# Designing a minibinder against a bacterial MmcQ-like protein

Target, an MmcQ-like protein: MVNIDTFKQLALSFPGVEAQPHFEKTSYRVKKKIFATHAPDSHIVCVKLSEIDQSVFCAFDKTIIYPVDNKWGKQGWTLVDLKKIRKEMLKDLLATAYNCVGSKK

Starting binder, 94 residues: GPMSDAEFAAAANGEGAAAEAAAERERQTPEEVRADIRRLQRTFRRIMEVHAEEGLDSPDVMRRFRHYTRVFRKNLRKLSVRLARRIRQALASQ

The site had two parts. Binder helix 1 lay against a region rich in strands, including target K25 and W77, with W72 nearby. Binder helices 3 and 4 covered a helical surface, where the hydrophobic target residues I52, V56, F57, A59, F60 and M89 were bordered by charged D53, R86 and D92.

Every complex described here was modeled, and every binding outcome was predicted from those models rather than measured. Each step made substitutions in the running best, initially the starting binder.

## 1. V71Q/K78H

In helix 4, V71 rested on target A59 and K78 formed a salt bridge with target E51. The variant was predicted to bind far more weakly and was set aside. No reliable complex emerged. Placing an amide in a hydrophobic contact could have been costly, as could trading lysine for the mostly neutral histidine.

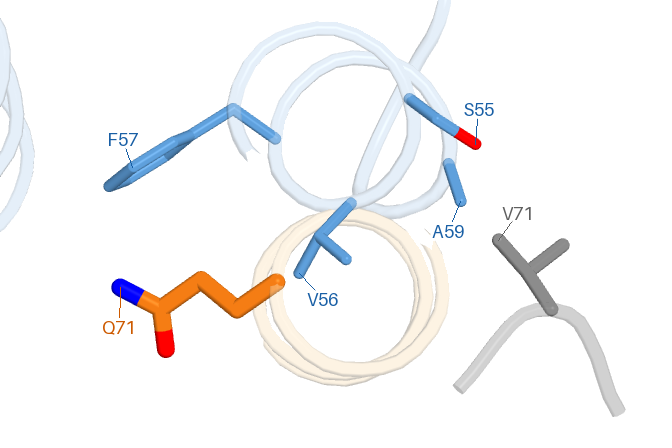
V71Q near target S55, V56, F57 and A59, with the old side chain gray, the new one orange and target residues blue. Each close-up shows one of several predicted models, with close polar atoms joined by dashes; some don't hold up in repeat predictions, and the text doesn't count them.

## 2. R46Y/H51D

In helix 3, R46 paired with target D92, and H51 lay against target F60. Predicted binding was much weaker, and the binder could not be placed with confidence. Tyrosine cannot replace a salt bridge, and aspartate probably suited the aromatic surface poorly.

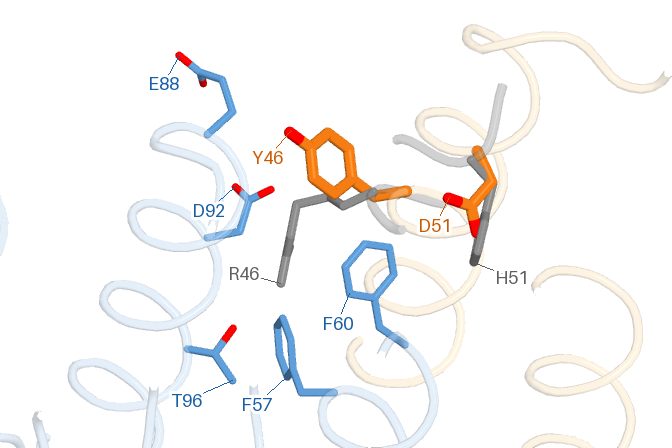
R46Y/H51D with target F57, F60, E88 and D92.

## 3. G1N/E7R

The N-terminal G1 made a backbone hydrogen bond to target S42. In helix 1, E7 contacted target H22 and F23 and bridged to K25, close to the like-charged E24. Predicted binding stayed about the same, so the starting binder remained the running best. The pose shifted, leaving N1 without a steady partner and R7 against target W72. Binder D5 took over the bridge to K25, perhaps compensating.

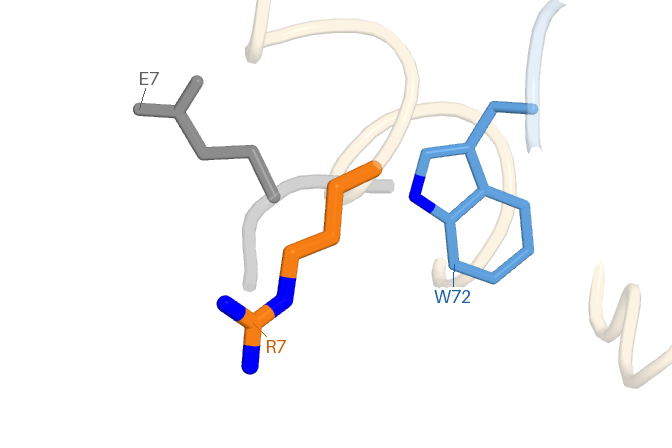
E7R beside target W72.

## 4. E7D/A9R

This step shortened E7, the partner of target K25, and enlarged its helix 1 neighbor A9, which touched target W72. The variant was predicted to bind about as tightly and was not kept. D7 preserved the salt bridge and R9 still met W72, suggesting some freedom in side-chain length here.

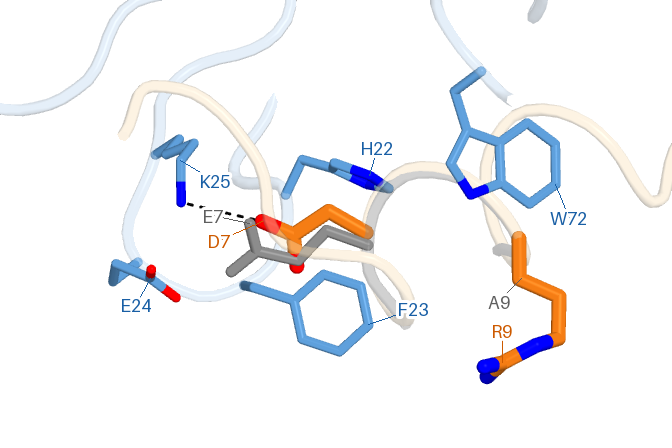
E7D/A9R with target H22, F23, E24, K25 and W72.

## 5. A21E/N75Q

A21 in helix 2 had no steady target contact. N75 in helix 4 touched target I52 and hydrogen-bonded to S55. Predicted to bind more tightly, this variant became the running best.

In a shifted pose, E21 formed salt bridges with target K48 and K104, while Q75 gave up the hydrogen bond and lay across target I52, S55 and V56. The new charge pairs, the longer reach of glutamine, or both may have helped.

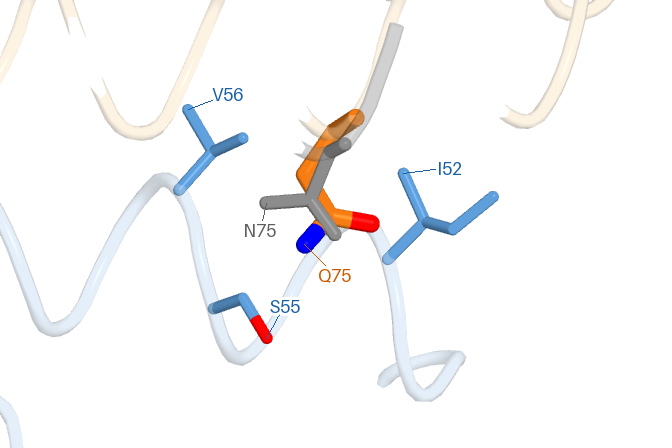
N75Q with target I52, S55 and V56.

## 6. E53D/Q75F

E53 in helix 3 bridged to target R86, and Q75 covered target I52, S55 and V56. The new pair was predicted to bind far more weakly. Without a dependable pose, the cause was uncertain: aspartate may have been too short, or the rigid phenyl ring too bulky.

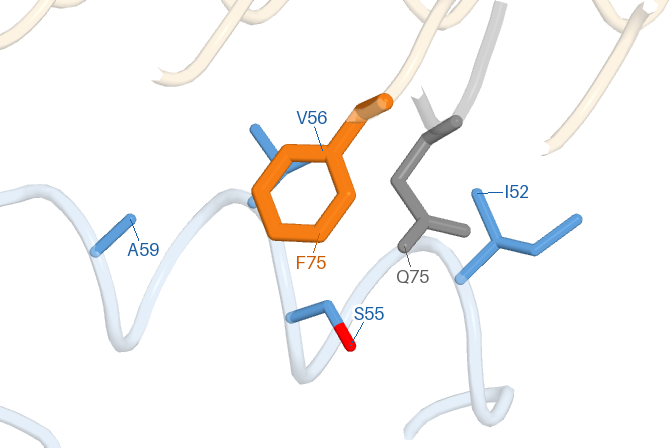
Q75F with target I52, S55, V56 and A59.

## 7. L40K/R64K

L40 in helix 3 sat against target I52 and V56, and R64 in helix 4 paired with target D61. The variant was predicted to bind far more tightly, and both lysines were carried forward.

K40 retained the I52 contact and replaced binder R39 as the salt-bridge partner of target D53. K64 kept the D61 bridge and also touched target F60. Elsewhere, binder T43 reached target D92, and binder H51 reached target R86 and M89. Lysine plausibly suited these borders because its hydrocarbon stem can cover a hydrophobic residue while its tip meets an acid, although neither substitution was tested alone.

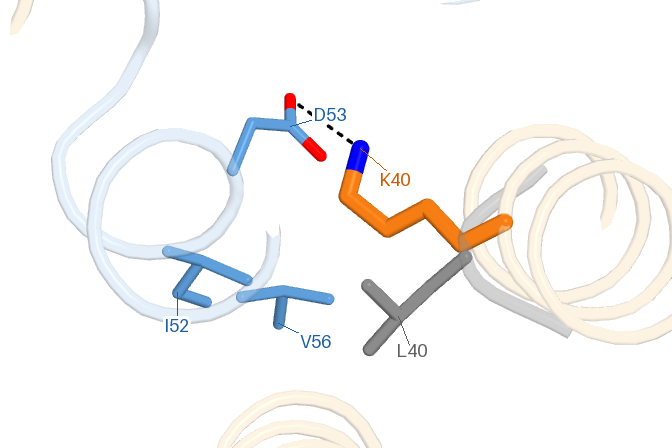
L40K with target I52, D53 and V56.

## 8. A6Q/A9F

In helix 1, A6 now touched target V68 and W77, and A9 touched target I34 and W77. Predicted binding was essentially unchanged, and the running best stood. The pose moved, with F9 settling among target C46, V68, W72 and W77 and Q6 only grazing K71 and W72. The aromatic packing may simply have replaced an equally useful arrangement.

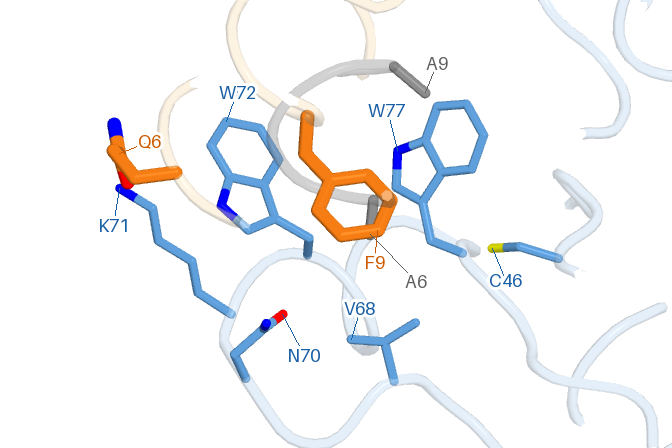
A6Q/A9F with target C46, V68, K71, W72 and W77.

## 9. P2V/V50E

P2 in helix 1 contacted target L79, and V50 in helix 3 contacted target E88. This variant was predicted to bind much more weakly, with no trustworthy placement. Repulsion between the new glutamate and E88 was a plausible cause, though the loss of proline may have contributed.

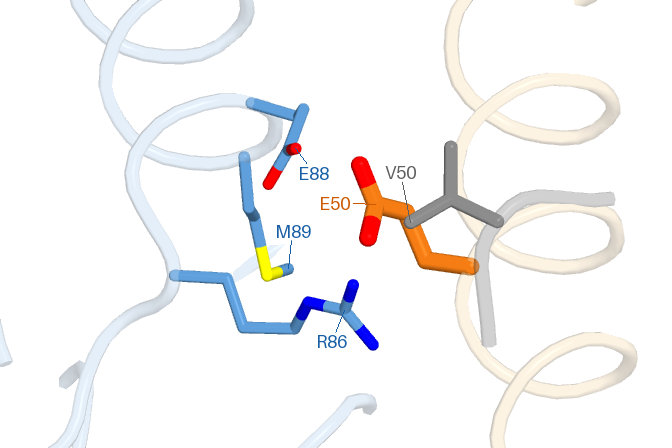
V50E near target R86, E88 and M89.

## 10. V50W/K64L

V50 lay beside target E88, while K64 engaged target F60 and D61. Predicted binding fell sharply. W50 reached target F60 and R86, but L64 touched only target A59, and binder H51 lost its R86 contact. Losing the D61 salt bridge probably hurt, and the large indole may have disturbed the seating of helix 3.

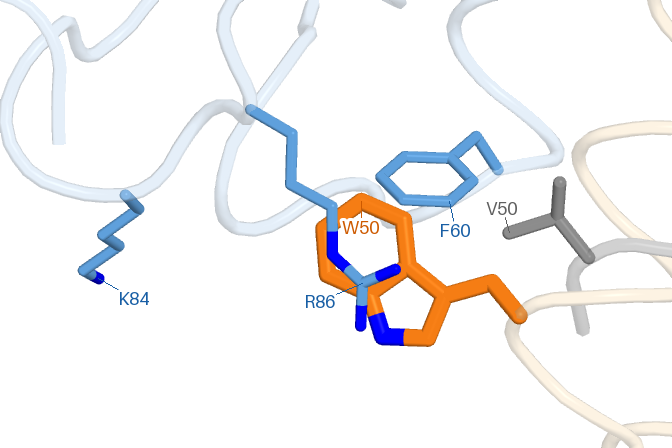
V50W with target F60, K84 and R86.

## 11. P2M/S4E

Early in helix 1, P2 rested on target L79 and S4 brushed target K25. The variant was predicted to bind about equally well and was not adopted. M2 added a contact with target I44, while E4 remained marginal to K25. Extra contact at this end seemed to be worth little.

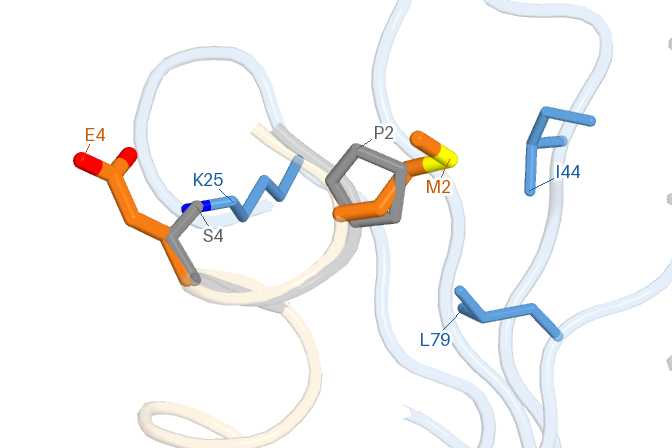
P2M/S4E with target K25, I44 and L79.

## 12. A9T/V71K

A9 met target I34 and W77, and V71 met target A59. With both replaced, the binder was predicted to bind far more weakly. T9 touched target W72 instead, while K71 left A59 and only skimmed target S55. Position 9 had tolerated larger residues, whereas both variants with a polar residue at 71 fared badly, making V71K the likelier cause.

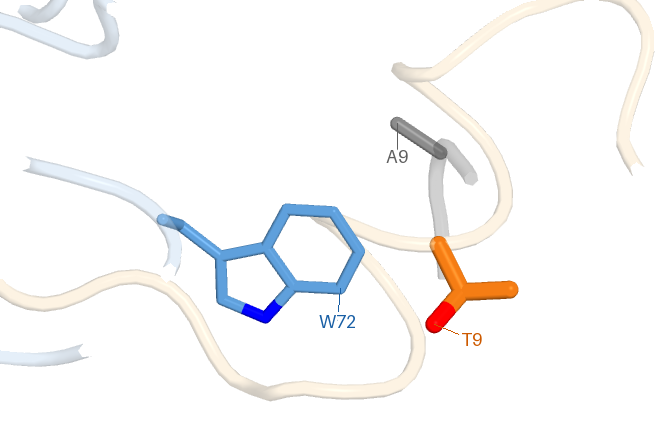
A9T beside target W72.

## 13. I47Y/Q75S

I47 in helix 3 nestled among target F57, F60 and M89, and Q75 spanned target I52, S55 and V56. Much weaker binding was predicted, and no convincing complex formed. Tyrosine may have crowded the hydrophobic cluster, while serine was probably too short to cover the same surface as glutamine.

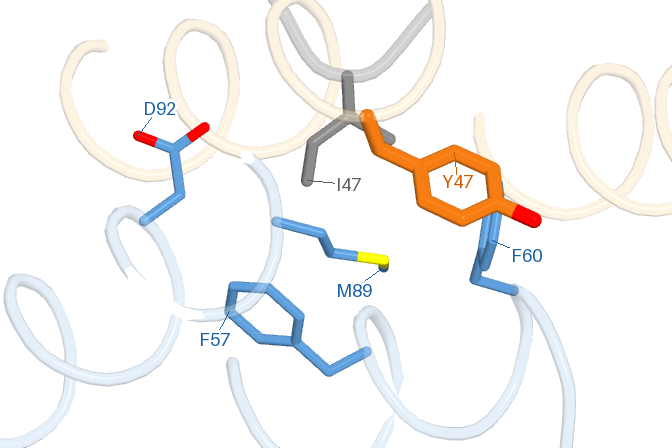
I47Y with target F57, F60, M89 and D92.

## 14. Y68I/R82K

In helix 4, Y68 covered target V56, A59 and F60, while R82 lightly touched target I52. The variant was predicted to bind far more weakly. I68 kept A59 and F60 but lost V56, and K82 made no steady contact. Removing the broad aromatic ring probably mattered more than changing the peripheral arginine.

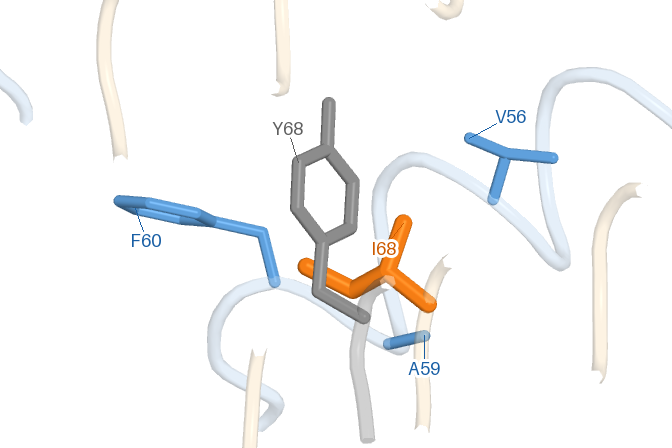
Y68I with target V56, A59 and F60.

## 15. E24L/H67M

E24 in helix 2 lay against target K104 and hydrogen-bonded to the backbone of target K105. H67 in helix 4 touched target A59. The prediction was for far weaker binding, with the pose unresolved. Leucine's side chain cannot make that hydrogen bond, which may explain part of the loss, but the effect of methionine could not be separated.

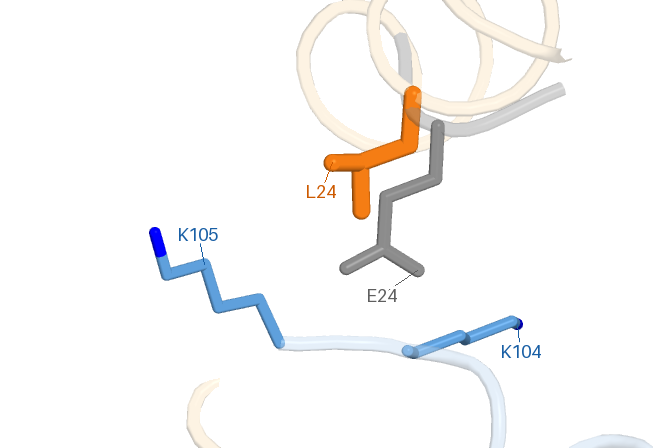
E24L with target K104 and K105.

## 16. D5A/K40L

D5 bridged to target K25, and K40 engaged target I52 and D53. This variant, which restored the starting leucine, was predicted to bind much more weakly.

A5 still touched K25 and L40 met target I52 and V56, but both salt bridges were gone, and binder R39 again paired with D53. As in steps 10, 12 and 14, binder T43 and H51 lost target D92 and R86, respectively. Together with step 7, this suggested that K40 helped seat helix 3, although D5A may have shared the blame.

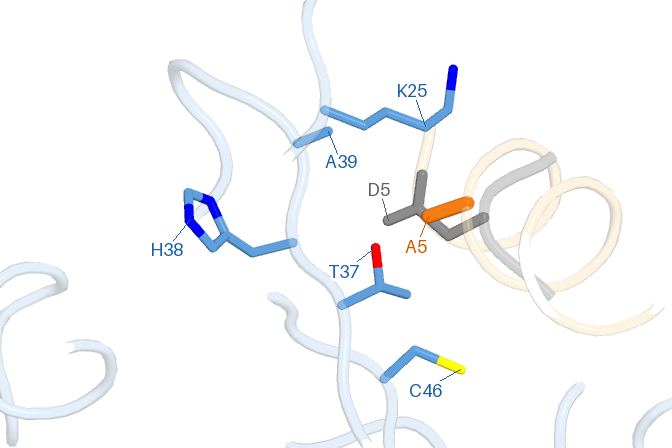
D5A with target K25, T37, H38, A39 and C46.

## 17. I47V/F72L

I47 contacted target F57, F60 and M89, and F72 in helix 4 contacted target V56. Predicted binding weakened greatly, and no reliable pose was found. Both replacements were hydrophobic but smaller, suggesting that at least one of these positions needed its full volume and shape.

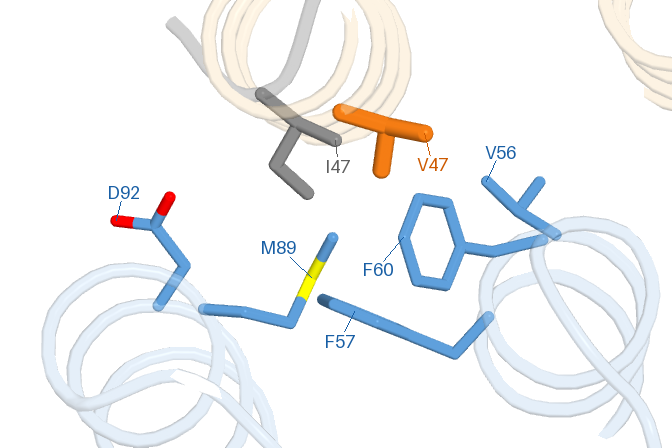
I47V with target V56, F57, F60 and M89.

## What the target wants from a binder

The best design came from step 7 and carried A21E/L40K/R64K/N75Q. It had a confidently modeled interface and was predicted to bind far more tightly than the start.

Its sequence: GPMSDAEFAAAANGEGAAAEEAAERERQTPEEVRADIRRKQRTFRRIMEVHAEEGLDSPDVMRKFRHYTRVFRKQLRKLSVRLARRIRQALASQ

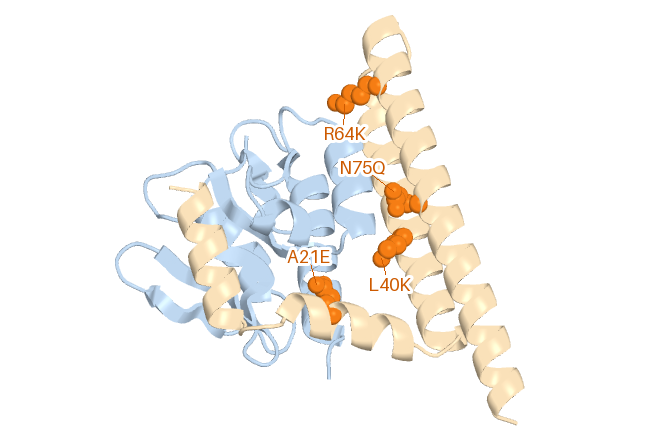
The final complex, with the target pale blue, the binder pale orange and side chains that differ from the start as orange spheres.

Because substitutions came in pairs, preferences at single positions remain inferences. The predictions favored a close fit of helices 3 and 4 to the target's hydrophobic surface: branched aliphatic residues at binder positions 47, 50 and 71, aromatic rings at 68 and 72, histidine at 51 and glutamine at 75.

Around that core they favored complementary charge. Binder K40, R46 and K64 met target D53, D92 and D61, respectively, while binder E21 and E24 faced target lysines. Helix 1 accepted varied side chains at several positions without predicted gain.

The predictions argued against shrinking or greatly enlarging the core residues, introducing charge against target A59 or F60, placing an acid beside target E88, and replacing the bordering charged residues with hydrophobic ones.